Substitutions in an antibody Fv modelled against a viral HTH domain protein

The target is a TFIIEalpha/SarR/Rpc3 HTH domain-containing protein from a viral metagenome, possibly one domain of it: MPILAKHFFGINIADNHTIEQIVLDTLINNSCFNKNELAEQFNIKHPKLEQTLTHLASFGLIKCSKERCCIDENYLSSLSEKLKKMAG

The starting binder is an antibody Fv: VH: EVQLVESGGGLVQPGGSLRLSCAASGFTSSNYFMHWVRQAPGKGLEWVGWIYPGYGATDYADSVKGRFTISADTSKNTAYLQMNSLRAEDTAVYYCARDTPTGLYWGQGTLVTVSS VL: DIQMTQSPSSLSASVGDRVTITCRASQDIESELAWYQQKPGKAPKLLIYSASSLQSGVPSRFSGSGSGTDFTLTISSLQPEDFATYYCQQDYSQILTFGQGTKVEIK

Numbering is sequential along each chain. Binder residues carry the label VH or VL, and unlabelled residues belong to the target. All structures and binding outcomes here come from computation, with no experimental measurement behind them.

The site includes a helical face bearing T18, I19, Q21, I22 and D25, and a stretch from A39 to K48 with a loop at N43 to K45. In the starting model, VH CDR-H2 lies against the helical face, VH N31, Y32 and P101 meet N43, and VH D99 and VL D91 both form salt bridges with K45. Each variant is made from the incumbent, the best design so far, and compared with it.

Consider Y to F at VH position 55, which is predicted to worsen binding. The tyrosine, in CDR-H2, lies against T18, Q21 and I22 and hydrogen bonds to D25. The variant cannot be placed reliably on the target, but since phenylalanine lacks only the hydroxyl, the bond to D25 probably matters.

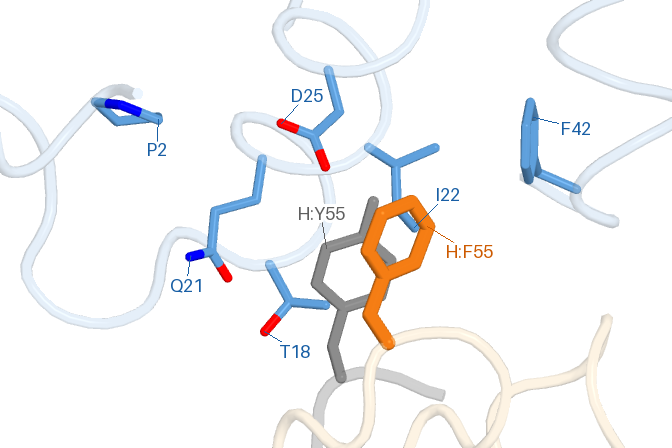
Y to F at VH position 55 near Q21, I22 and D25, with the old side chain gray, the new one orange and target residues blue. Only one of the repeated predictions is pictured each time, with dashes for its possible hydrogen bonds; the text goes by what most predictions agree on, which may be fewer bonds.

Introducing Y to L at VH position 52 with E to D at VL position 32 lowers predicted binding. VH Y52 rests on T18 and I22 and hydrogen bonds to the F42 backbone, while VL E32, in CDR-L1, touches P47. Leucine cannot make that bond and aspartate has less reach. With two substitutions and no dependable model of the complex, the loss cannot be assigned to either.

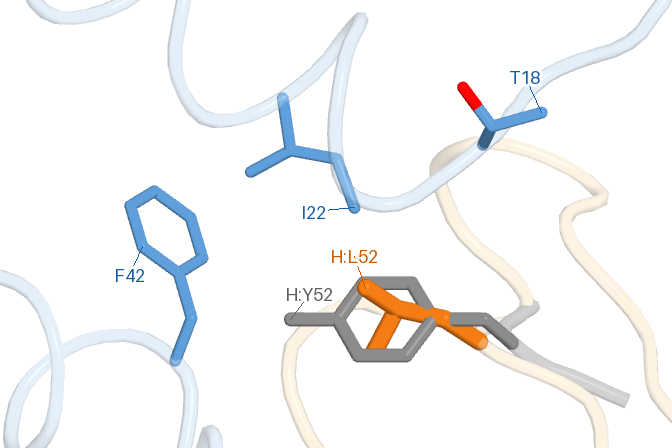
Y to L at VH position 52, with T18, I22 and F42.

For Y to W at VH position 32 with D to N at VH position 99, the computed verdict is unfavorable. Tryptophan adds bulk where the CDR-H1 tyrosine meets N43, and asparagine removes the charge that pairs CDR-H3 with K45. Either could be responsible, and the variant's position on the target is uncertain.

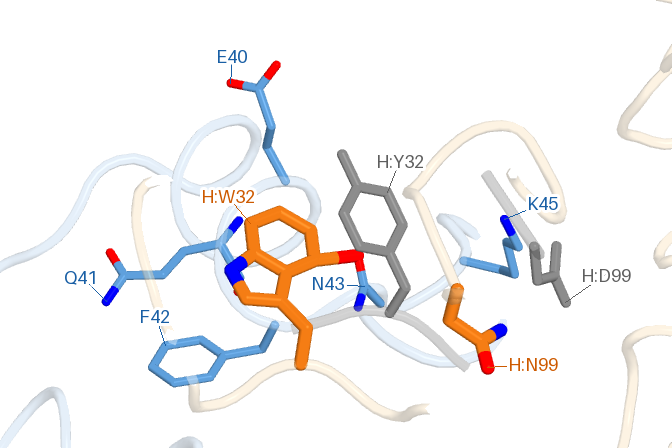
Y to W at VH position 32 and D to N at VH position 99, with target residues E40 to N43 and K45.

With Y to V at VL position 92, predicted affinity is about the same. This CDR-L3 tyrosine only grazes K48 and Q51, and valine only grazes P47 and K48, so there seems little to lose or gain. The starting design remains the incumbent.

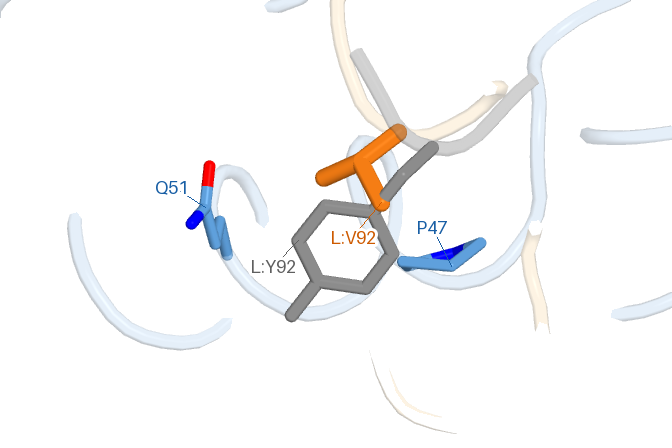
Y to V at VL position 92, with P47 and Q51.

F to L at VH position 33 sends predicted binding down. The CDR-H1 phenylalanine sits against I19, and the variant has no well-defined binding mode. Leucine is also hydrophobic, so the size or flat shape of the ring may be what suits this spot.

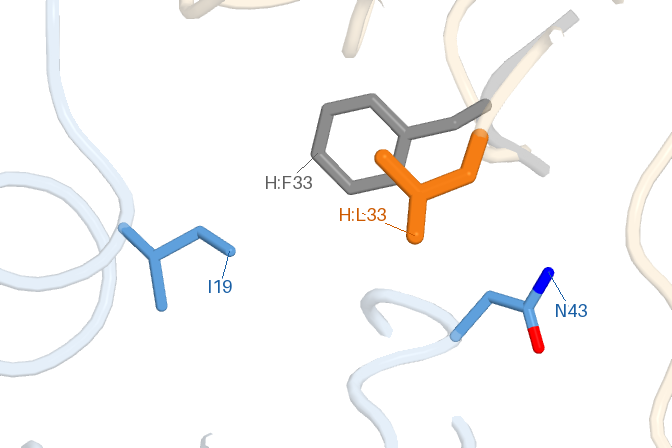
F to L at VH position 33, with I19 and N43.

Against the incumbent, Y to N at VH position 55 with T to Y at VH position 58 loses heavily on predicted affinity. Asparagine gives up the ring that covers T18, Q21 and I22 and is probably too short to reach D25. VH T58 only brushes D15, and its replacement is much larger. No reliable complex emerges, and although the loss agrees with the earlier result at VH position 55, either substitution may contribute.

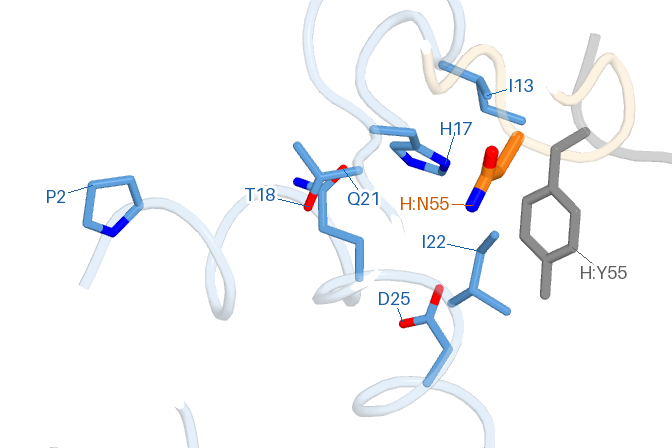
Y to N at VH position 55, with T18, Q21, I22 and D25 among the target residues drawn.

Consider A to N at VH position 57 with E to Y at VL position 32, a pair predicted to improve binding. VH A57 simply rests on T18, whereas asparagine keeps that contact and hydrogen bonds to both T18 and Q21. VL Y32 meets P47 as the glutamate did, and an aromatic ring is generally a good partner for proline. Both are plausible gains, though neither is tested alone. This variant becomes the incumbent.

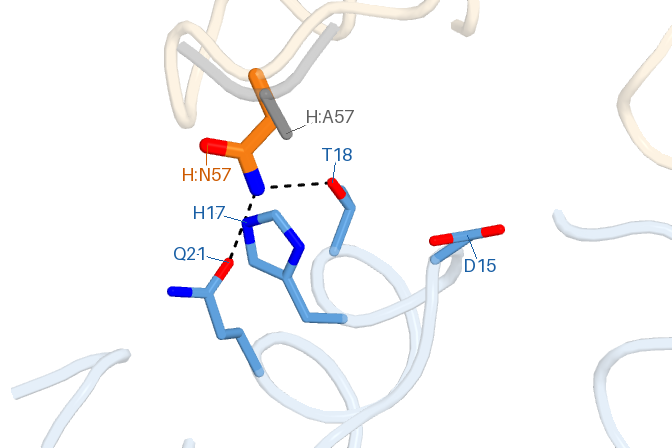
A to N at VH position 57, with D15, H17, T18 and Q21.

Introducing D to I at VH position 99 sharply lowers predicted binding. The aspartate forms a salt bridge with K45, and without it this variant finds no convincing placement. A branched hydrocarbon probably fits poorly here because it offers no polar partner to the lysine or to nearby N43.

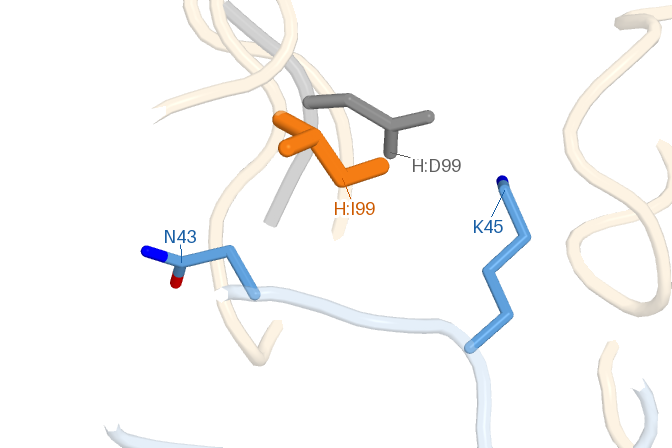
D to I at VH position 99, laid onto the earlier design's pose, with N43 and K45.

For Y to R at VH position 32, the computed verdict is neutral. Arginine keeps the contact with N43 and adds a hydrogen bond to the Q41 backbone. VH F33 and VL Q94 gain hydrogen bonds with N43, and VH F33 also packs against it, while VH N31 loses its backbone bond to that residue. The rearrangement brings no evident net benefit, and the tyrosine stays.

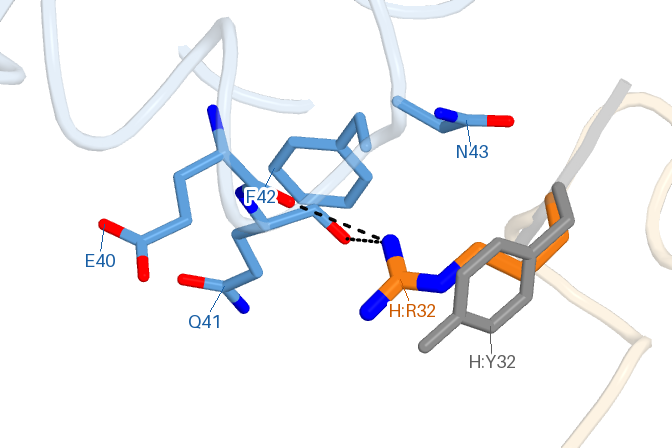
Y to R at VH position 32, with E40, Q41, F42 and N43.

With D to E at VL position 91, predicted affinity increases. The CDR-L3 aspartate forms a salt bridge with K45, yet the longer glutamate makes only marginal contact with that lysine in this model. The contacts therefore do not explain the gain. VL E91 is carried forward.

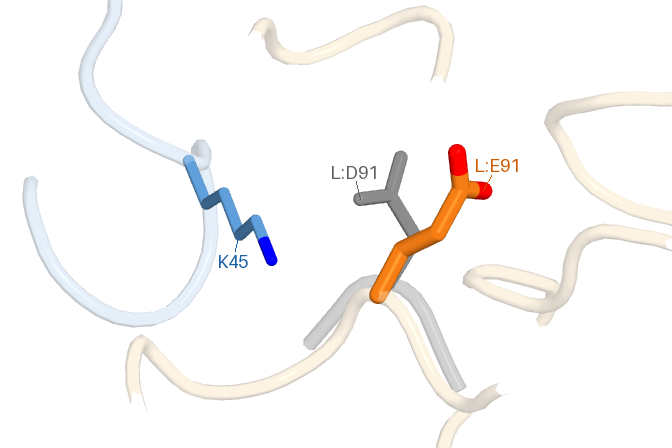
D to E at VL position 91, with K45.

Q to D at VL position 94 brings predicted binding down. The glutamine, in CDR-L3, lies against I19 and K45, whereas aspartate only skims K45 and K48. VH F33 picks up contact with I19, evidently without making up the difference. The shorter side chain seems to give up useful packing and forms no salt bridge in return.

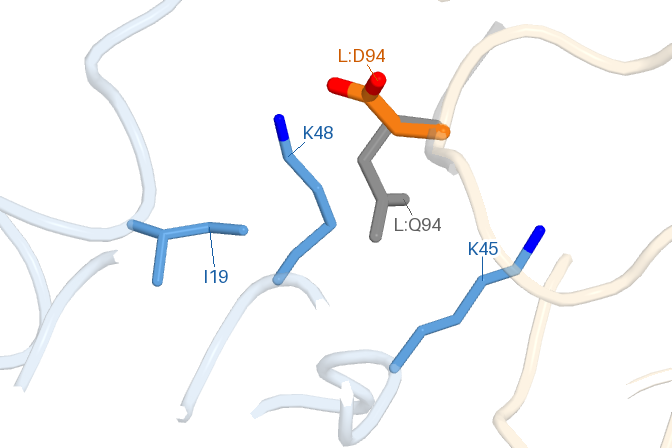
Q to D at VL position 94, with I19, K45 and K48.

Against the incumbent, Y to F at VH position 52 loses by a wide margin on predicted affinity. Phenylalanine retains a ring that could cover T18 and I22 but has no hydroxyl for the F42 backbone. The variant cannot be positioned with confidence, so the cause is inferred, but that hydrogen bond looks important. The leucine tried earlier also lacks it.

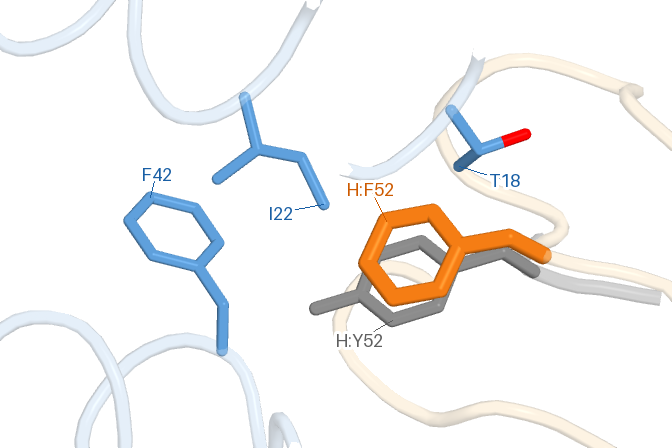
Y to F at VH position 52, with T18, I22 and F42.

Consider again Y to V at VL position 92, which in the current incumbent is predicted to improve binding. The tyrosine now sits against P47, valine does the same, and VL Q94 loses its contact with K45. These contacts offer no clear reason for the gain. The substitution was neutral in the starting design, so its value may depend on changes made since, such as VL Y32 and E91. VL V92 is retained.

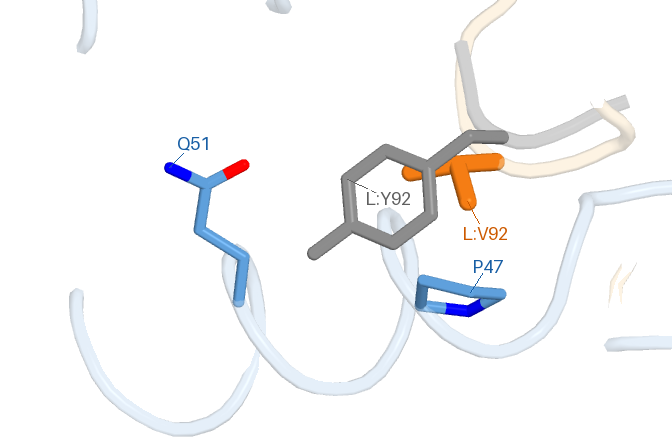
Y to V at VL position 92, with P47 and Q51.

Introducing D to Q at VH position 99 with G to S at VH position 103 raises predicted binding. Glutamine gives up the salt bridge but packs along K45 and hydrogen bonds to the N43 backbone. VL E91 now forms a salt bridge with K45, and VH P101 gains contacts with A39 and H46. A charge at VH position 99 thus appears dispensable when a long polar side chain takes its place and another acid serves the lysine. Neither glycine nor serine at VH position 103 touches the target consistently, but an indirect effect on CDR-H3 cannot be excluded. Both substitutions enter the incumbent.

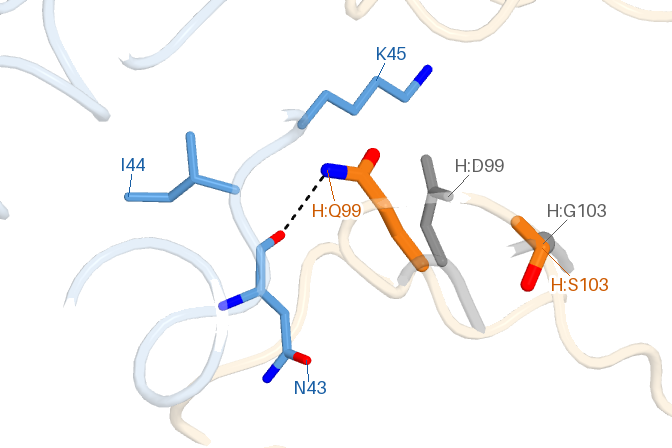
D to Q at VH position 99 and G to S at VH position 103, with N43, I44 and K45.

For M to I at VH position 34, the computed verdict is neutral. Neither side chain makes a lasting contact with the target, which fits the lack of effect, and methionine is kept.

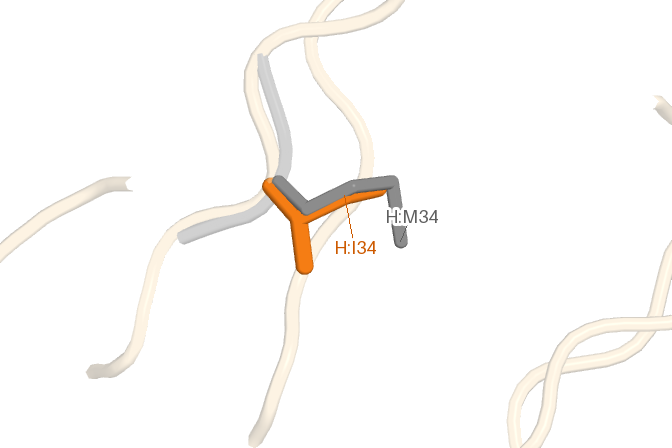
M to I at VH position 34, with no target residue close enough to be drawn.

The best design carries VH N57, Q99 and S103 with VL Y32, E91 and V92. It has a confidently modelled interface and is predicted to bind far better than the start: VH: EVQLVESGGGLVQPGGSLRLSCAASGFTSSNYFMHWVRQAPGKGLEWVGWIYPGYGNTDYADSVKGRFTISADTSKNTAYLQMNSLRAEDTAVYYCARQTPTSLYWGQGTLVTVSS VL: DIQMTQSPSSLSASVGDRVTITCRASQDIESYLAWYQQKPGKAPKLLIYSASSLQSGVPSRFSGSGSGTDFTLTISSLQPEDFATYYCQQEVSQILTFGQGTKVEIK

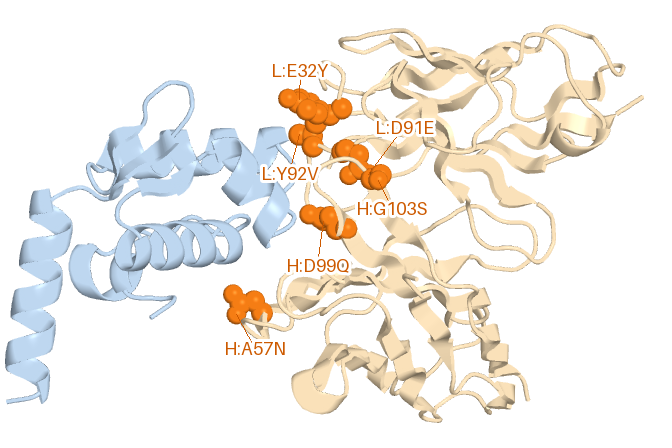
The final complex, with the target pale blue, the binder pale orange and side chains that differ from the start as orange spheres.

On the helical face, the predictions favor rings that pack and, in CDR-H2, also hydrogen bond. Tyrosines at VH positions 52 and 55 cover I22 while bonding to the F42 backbone and D25, respectively, and phenylalanine at VH position 33 covers T18 and I19. At the loop, they favor a polar side chain at VH position 99 and glutamate at VL position 91 for K45, with tyrosine or arginine at VH position 32 against N43. Around P47, the best design uses tyrosine at VL position 32 and valine at VL position 92. Support for VH N57, which bonds to T18 and Q21, and for VH Q99 and VL Y32 comes only from paired substitutions. The predictions argue against removing either CDR-H2 tyrosine hydroxyl, and against leucine at VH position 33, isoleucine at VH position 99 and aspartate at VL position 94.